The starting design was a helical minibinder of 69 residues that had no reliably predicted position on its target, a HEAT repeat protein from Actinomycetes. Every structure and binding effect described here was computed, not measured.

Target sequence: MADDPDARVRIAAFHALSCDRCKSDSCAPGPDRVLEPALHHLSSDPDPQVRLRAAELVGKFAHSDARAVAALKASHTKDPSPAVRKKAGWYAPGGTIYERTAPPAP

Starting binder sequence: SFSFSDREIDEIARMIRDVMPIESLAEEFRRKYPGATEESARDLQRQLAARSGDPELAEIFVDHVLDNQ

Predicted starting complex, target first:
């Protein structure tokens, strides 16, 4: 579960939530069930591995939700872990993943 | 021992440049090459960086290959 005290369990829960293995909408949780826990753990989780996984999940919403952009920018700038700063940067505006997943320009 | 041909490296480089879901490509890679090690994946990263011209994209791909979860 995403709120489990064991970081390895939290990482697995975020991976399951972000994975598209269930290709039908009937298996996919809605944004509030996915994004809100990811935002919380990206900003607050003591384990940098959990924060790394949270950043990937938050990044899936970077083109559709302003909270995701704000959180990724904050982590890219302020996270104490160099690895989390780098990964958040990939998903933030201007980052490699963000630019490659951008919807077509108007 | 595990090595990649020039053709395999070129194909992977093209696929990651086409903005395919990197997570799906990484999962397919793990399924196709289940014996890949961290050492061999980092060697692939260097070769992909050279072939794609984008070392960050190569790093992103290999990061997903190694994370498995």
């Amino acid at each position: 579960m995403a709120d489990d005290p064991d970081a390895r369990v939290r990482i697995a829960a975020f991976h399951a939530l972000s994975c598209d293995r269930c290709k039908s909408d009937s298996c996919a949780p809605g944004p509030d069930r996915v994004l809100e826990p990811a935002l919380h753990h990206l900003s607050s989780d003591p384990d940098p591995q959990v924060r790394l996984r949270a950043a990937e999940l938050v990044g899936k919403f970077a083109h559709s939700d302003a909270r995701a952009v704000a959180a990724l920018k904050a982590s890219h700038t302020k996270d104490p872990s160099p690895a989390v700063r780098k990964k958040a940067g990939w998903y933030a505006p201007g980052g490699t993943i963000y630019e490659r997943t951008a919807p077509p320009a108007p | 021992s595990f090595s990649f041909s020039d053709r395999e490296i070129d194909e992977i480089a093209r696929m990651i440049r086409d903005v395919m879901p990197i997570e799906s490509l990484a999962e397919e890679f793990r399924r196709k090459y289940p014996g890949a090690t961290e050492e061999s994946a980092r060697d692939l990263q260097r070769q992909l960086a050279a072939r794609s011209g984008d070392p960050e994209l190569a790093e992103i791909f290999v990061d997903h290959v190694l994370d498995n979860q």

The first variant changed glutamate 56 to serine and isoleucine 60 to alanine, both in the binder's fourth helix and neither with an assignable partner. For this variant, the predicted strength of binding shrank. The smaller side chains left the binder unplaced, so no contact explained the loss, and the starting design was kept.

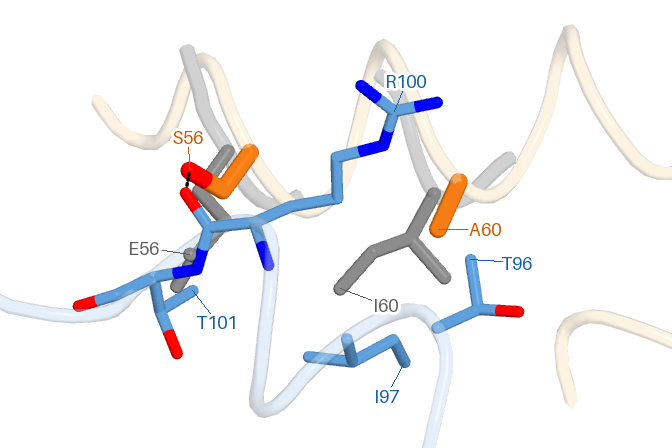
Glutamate 56 to serine and isoleucine 60 to alanine (old side chains gray, new orange) with target Thr96, Ile97, Arg100 and Thr101 (blue), the old binder overlaid on the new pose. Only one of the repeated predictions is pictured each time, with dashes for its possible hydrogen bonds; the discussion ignores those that don't recur across predictions.

In the same helix, again without known contacts, the second variant changed isoleucine 60 to leucine and aspartate 63 to serine. Under these replacements, the computed affinity moved downward. Shifting a branch and removing a charge produced no settled interface, and both were dropped.

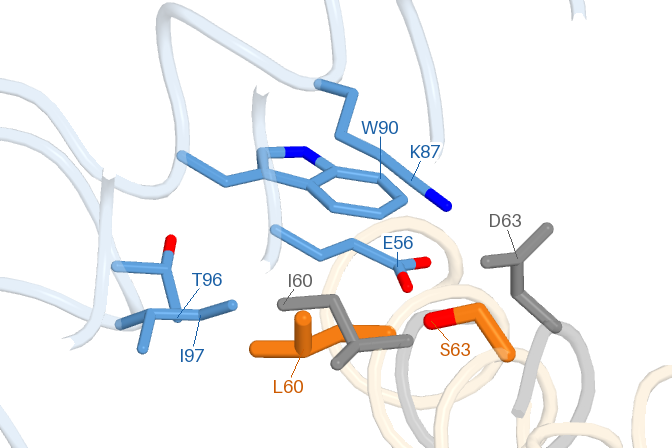
Isoleucine 60 to leucine and aspartate 63 to serine, with target Lys87, Trp90 and Ile97.

Next came glutamate 23 to tyrosine in the second helix, aspartate 67 to tryptophan in the fourth, and asparagine 68 to glycine just beyond it, none with established partners. The binder bearing them was predicted to stick about as well as the starting design. Tyr23 lay against target Ile97, while Trp67 and Gly68 only grazed target Arg53 and Glu56, perhaps too lightly to help. The variant was not retained.

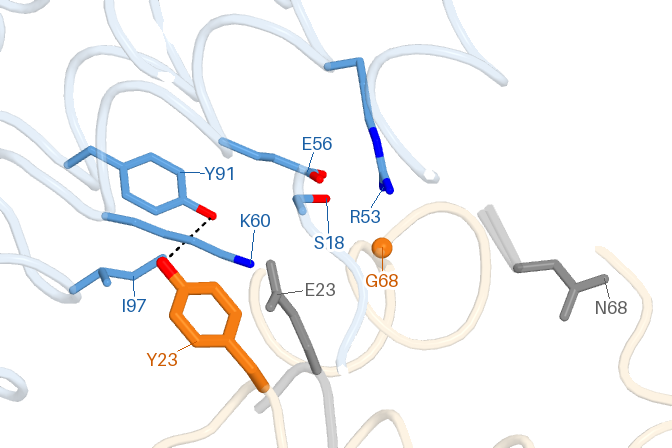
Glutamate 23 to tyrosine and asparagine 68 to glycine, with target Arg53, Glu56 and Ile97.

Two unplaced acidic residues were then changed, aspartate 54 to threonine in the loop before the fourth helix and glutamate 56 to aspartate. For this variant, the modelled strength of binding declined. One acid was gone and the other shortened, but without a dependable pose the cause stayed unclear.

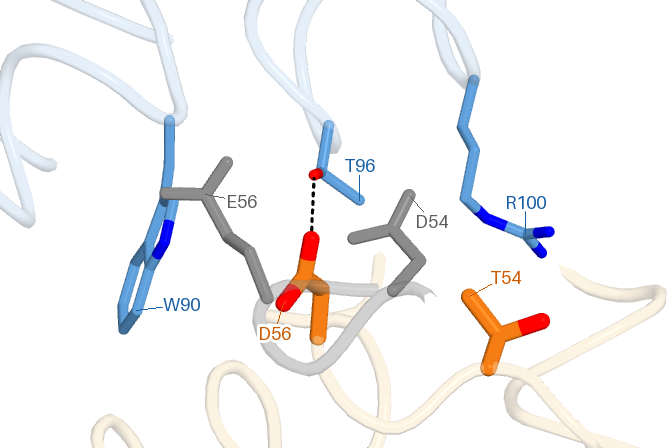
Aspartate 54 to threonine and glutamate 56 to aspartate, with target Trp90, Thr96 and Arg100.

The fifth variant changed arginine 17 to leucine in the first helix and leucine 57 to glutamine in the fourth, also at sites without defined contacts. Under this pair, the expected affinity moved downward. The binder's position remained uncertain and offered no explanation.

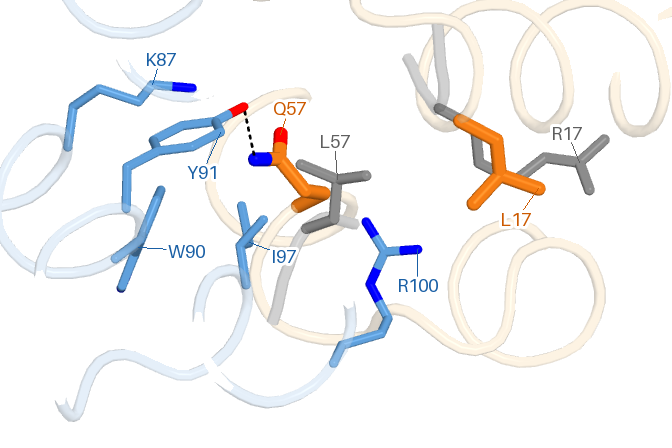
Arginine 17 to leucine and leucine 57 to glutamine, with target Trp90, Tyr91 and Arg100, the old binder overlaid on the new pose.

Three replacements followed in the still unplaced fourth helix: glutamate 59 to glutamine, isoleucine 60 to leucine and aspartate 67 to glutamate. The binder bearing them was predicted to hold the target less well than the starting design, which remained the best design so far. Again there was no clear interface to interpret.

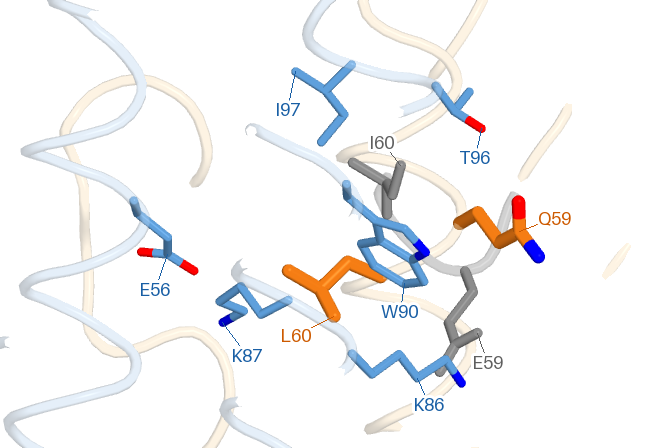
Glutamate 59 to glutamine and isoleucine 60 to leucine, with target Lys86, Trp90 and Ile97.

The seventh variant changed glutamate 23 to proline and glutamate 27 to aspartate, both in the second helix and without assigned partners. For this variant, the predicted strength of binding grew greatly, and it became the best design so far. The binder now had a defined pose, with Pro23 against target Glu56 and Asp27 in a salt bridge with target Arg53. Proline may have stiffened the early part of the helix while removing a negative charge beside a target acid, and the shorter aspartate may have suited the distance to the arginine. Their contributions could not be separated.

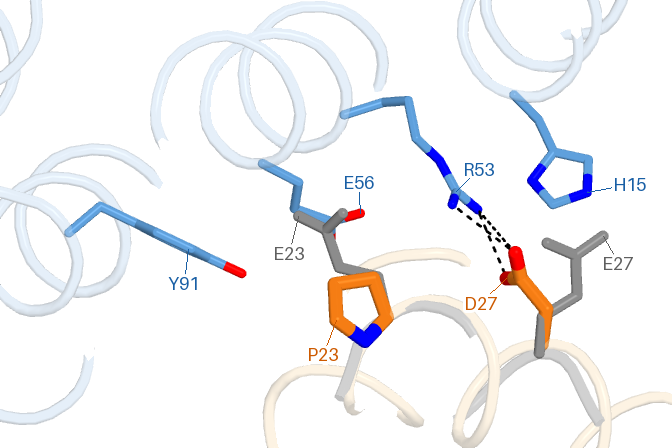
Glutamate 23 to proline and glutamate 27 to aspartate, with target Arg53 and Glu56, the old binder overlaid on the new pose.

On this background came proline 23 to valine, glutamate 56 to tyrosine and aspartate 67 to tyrosine. The proline had touched target Glu56, the glutamate had hydrogen-bonded to target Thr96, and the aspartate had met target Leu52 and paired with target Lys87. Under these replacements, the computed affinity moved sharply downward. The binder lost its defined position, plausibly because contacts on both helices were disturbed at once.

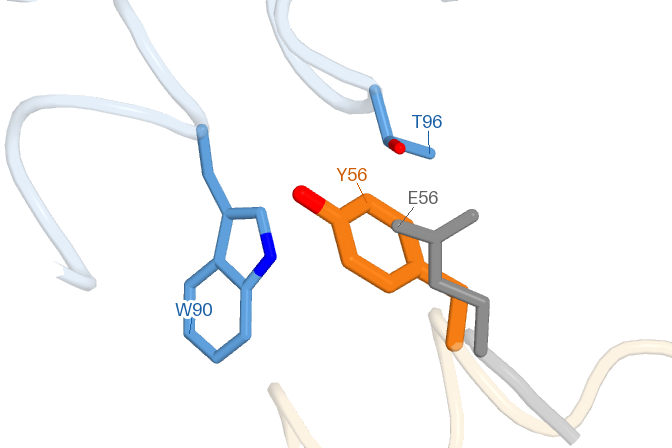
Glutamate 56 to tyrosine, with target Trp90 and Thr96, the variant overlaid on the earlier pose.

The same two acids, partners of target Thr96 and Lys87, were next changed differently, glutamate 56 to proline and aspartate 67 to glutamate. The binder bearing these was expected to stick far worse than the best design so far. The pose shifted, Pro56 found no lasting partner, and binder Glu59 left target Trp90. Glu67 kept the salt bridge but came close to target Glu56, so repulsion may have compounded the loss of the hydrogen bond to the threonine.

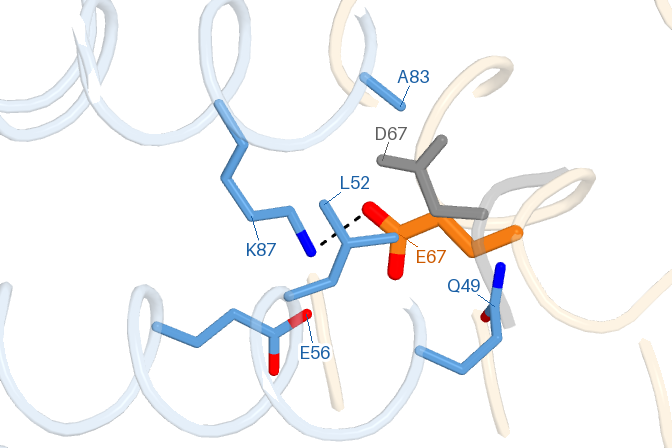
Aspartate 67 to glutamate, with target Leu52, Glu56 and Lys87.

The tenth variant changed aspartate 18 to serine, at a loop position without steady contact, and aspartate 27 to glutamate, at the salt bridge with target Arg53. For this variant, the modelled strength of binding shrank greatly. Neither new residue engaged the target, and as the binder moved, its Val19 left target Ile97, Arg100 and Thr101. Since glutamate preserved the charge, the bridge probably depended on side-chain length, although the serine may have shared in the loss.

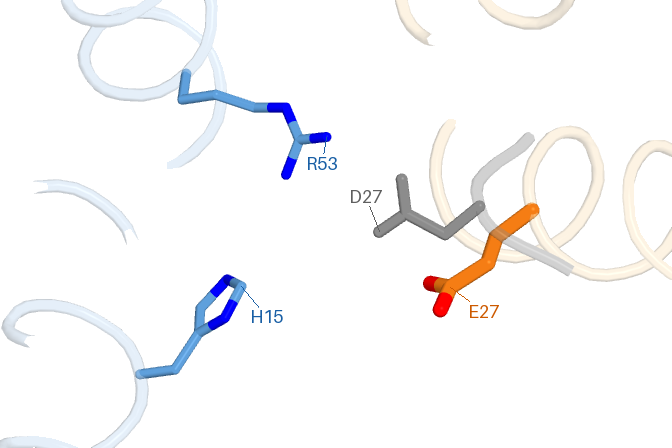
Aspartate 27 to glutamate, with target His15 and Arg53.

Proline 23 to alanine was then combined with aspartate 54 to asparagine. The proline had rested on target Glu56, and the aspartate had formed a salt bridge with target Arg100. Under this pair, the predicted affinity fell steeply. No reliable pose remained, suggesting that the rigid ring, the loop's negative charge, or both had helped to position the binder.

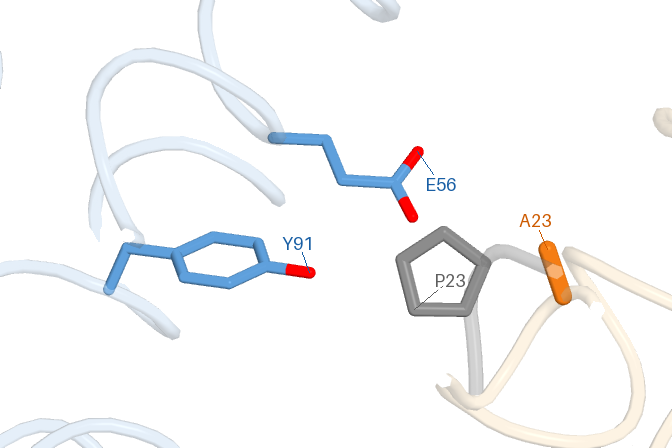
Proline 23 to alanine, with target Glu56 and Tyr91.

Another variant changed proline 23 to phenylalanine, aspartate 27 to asparagine and leucine 57 to methionine. The first two had engaged target Glu56 and Arg53, while the leucine had only brushed target Arg100. This binder was predicted to hold far less well than the best design so far. In an altered pose, Phe23 reached target Tyr91 and Met57 lay against target Thr96 and Arg100, but Asn27 had no stable partner and binder Val19 lost target Ile97 and Thr101. The new contacts apparently could not compensate for those given up.

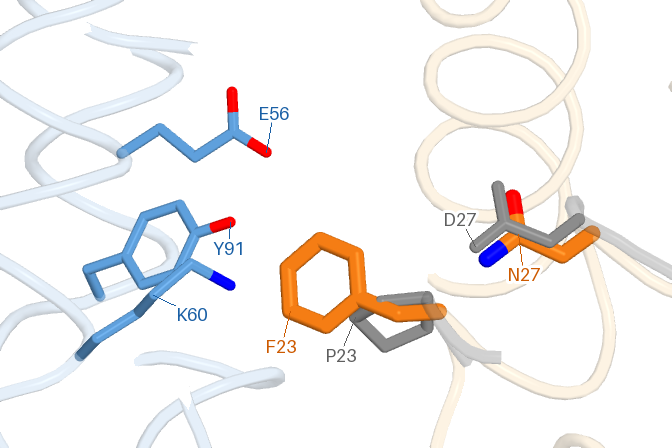
Proline 23 to phenylalanine and aspartate 27 to asparagine, with target Glu56, Lys60 and Tyr91, the old binder overlaid on the new pose.

Aspartate 54 to lysine and glutamate 56 to lysine reversed the charges facing target Arg100 and Thr96, respectively. For this variant, the computed strength of binding shrank markedly. The binder could no longer be placed with confidence, as might be expected if the arginine repelled the lysines.

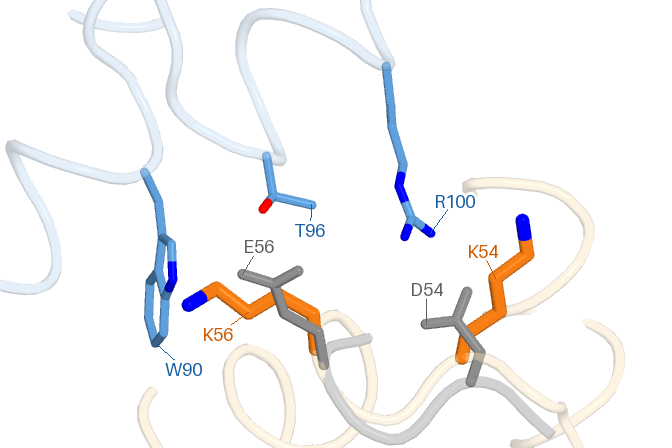
Aspartate 54 to lysine and glutamate 56 to lysine, with target Thr96 and Arg100, the variant overlaid on the earlier pose.

Next came methionine 20 to aspartate, in the second helix, and isoleucine 60 to phenylalanine. The methionine had touched target Thr101, and the isoleucine had nestled among target Trp90, Thr96 and Ile97. Under these replacements, the expected affinity moved far downward. No clear pose survived, possibly because a charge was costly to bury at position 20 or a ring was too bulky at position 60.

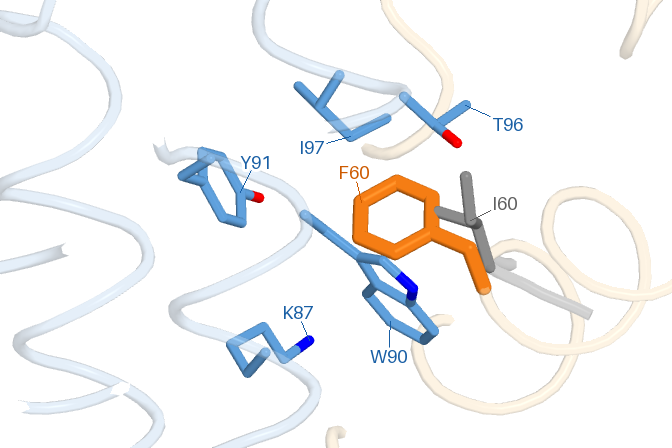
Isoleucine 60 to phenylalanine, with target Trp90, Thr96 and Ile97.

The fifteenth variant changed valine 19 to proline, methionine 20 to tryptophan and histidine 64 to methionine. The valine had touched target Ile97, Arg100 and Thr101, and the methionine target Thr101. The histidine, in the fourth helix, had met target Glu56, Lys87, Trp90 and Tyr91, hydrogen-bonding to the tyrosine. The binder bearing these replacements was predicted to stick far better than the best design so far, and took its place.

Pro19 retained target Ile97 and Thr101, Trp20 spread across target Gly59, Lys60, Tyr91 and Thr101, and Met64 lay against target Lys87, Trp90 and Tyr91. Elsewhere, binder Glu56 traded its hydrogen bond for a salt bridge with target Arg100, binder Asp67 gained a backbone hydrogen bond with target Gln49, and binder Glu59 lost target Lys86 and Trp90. The broad indole and flexible methionine probably fitted the surface around the target's aromatic rings more closely, though no single replacement could be credited.

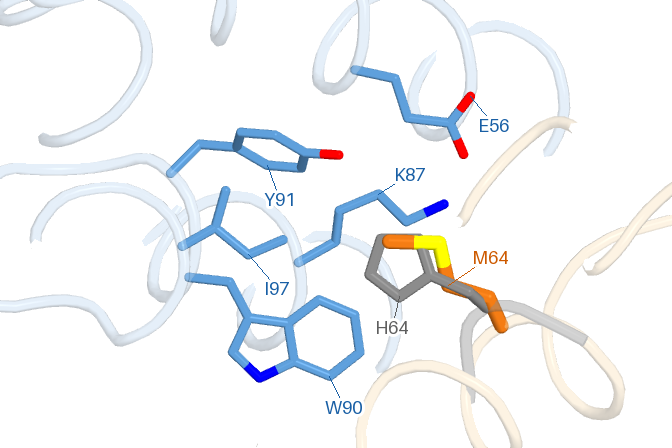
Histidine 64 to methionine, with target Lys87, Trp90 and Tyr91.

That design then received isoleucine 60 to valine, aspartate 63 to valine and glutamine 69 to asparagine. The isoleucine had touched target Trp90, Thr96 and Ile97, the aspartate target Trp90 and Lys86, and the terminal glutamine target Gln49. For this variant, the predicted strength of binding dropped greatly. Val60 kept the same neighbours, but Val63 lacked the salt bridge to the lysine, and Asn69 merely skimmed target Leu52. Hydrogen bonds from the binder's end to target Gln49 and Glu56 also disappeared, making lost polar contacts a likely cause.

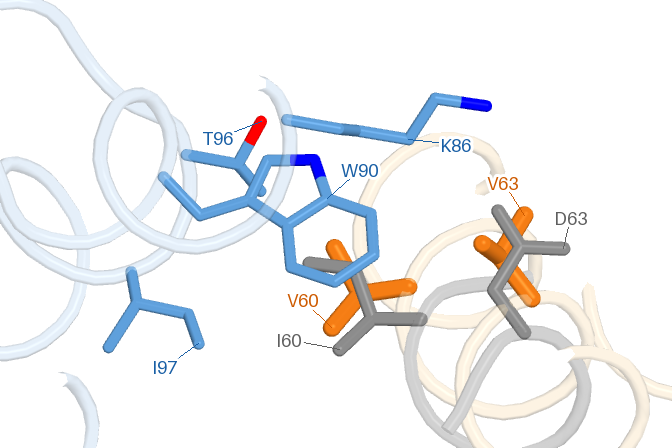
Isoleucine 60 to valine and aspartate 63 to valine, with target Lys86, Trp90, Thr96 and Ile97.

Isoleucine 60 to valine was also paired with methionine 64 to glutamate, at sites that had together covered target Lys87, Trp90, Tyr91, Thr96 and Ile97. Under this pair, the modelled affinity moved sharply downward. Val60 no longer reached target Ile97. Glu64 gained a salt bridge with target Lys87 but lost target Tyr91 and approached target Glu56, so repulsion and poorer packing may have outweighed the new bridge.

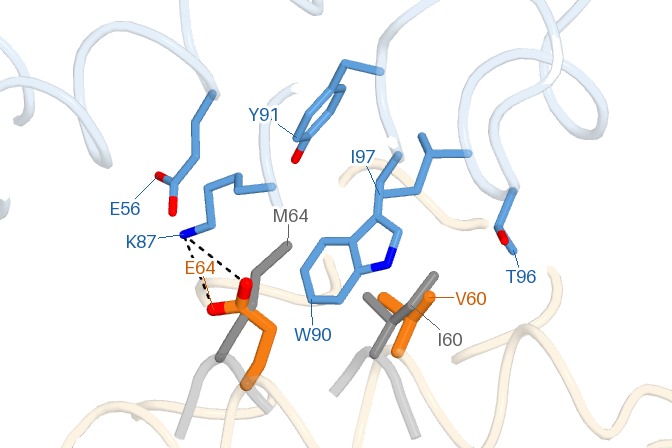
Isoleucine 60 to valine and methionine 64 to glutamate, with target Glu56, Lys87, Tyr91 and Ile97.

Glutamate 56 to methionine and isoleucine 60 to glutamine altered the partner of target Arg100 and the residue resting on target Trp90, Thr96 and Ile97. The binder bearing both was expected to stick far worse than the best design so far. Its placement became uncertain, presumably because methionine could not form the salt bridge, glutamine suited the largely nonpolar patch poorly, or both.

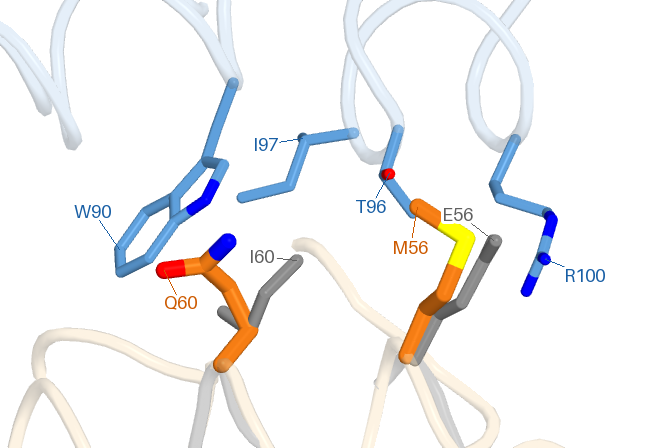
Glutamate 56 to methionine and isoleucine 60 to glutamine, with target Trp90, Ile97 and Arg100, the variant overlaid on the earlier pose.

The best design overall was therefore the fifteenth variant, predicted to bind far better than the start. It carried valine 19 to proline, methionine 20 to tryptophan, glutamate 23 to proline, glutamate 27 to aspartate and histidine 64 to methionine.

Final binder sequence: SFSFSDREIDEIARMIRDPWPIPSLADEFRRKYPGATEESARDLQRQLAARSGDPELAEIFVDMVLDNQ

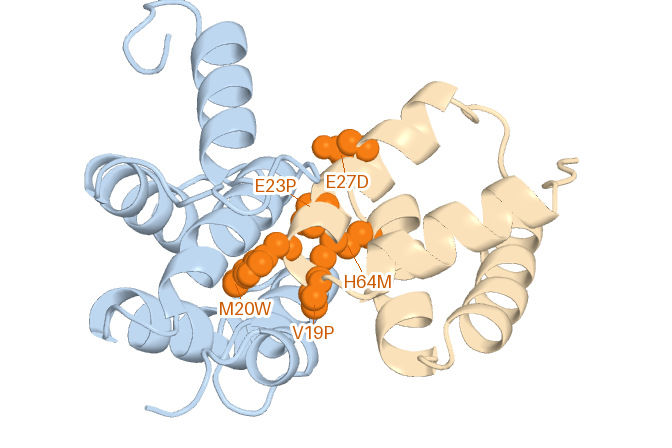
The final complex, with the target pale blue, the binder pale orange and side chains that differ from the start as orange spheres.

Although every variant combined replacements, the predictions as a whole favored a nonpolar centre built from the binder's second and fourth helices. Ile60 and Met64 supplied medium-sized hydrophobic side chains around target Trp90, Trp20 a broad ring beside target Tyr91, and Pro19 and Pro23 compact, uncharged surfaces against target Ile97 and Glu56. Around this centre they favored acids facing the target's bases: a short Asp27 for target Arg53, binder Asp54 and Glu56 for target Arg100, and binder Asp63 and Asp67 for target Lys86. The binder's polar Asn68 and Gln69 added hydrogen bonds at its end. The predictions argued against neutralizing or reversing those acids, lengthening them at binder positions 27 or 67, exchanging Pro23 or Ile60, and bringing negative charge close to target Glu56.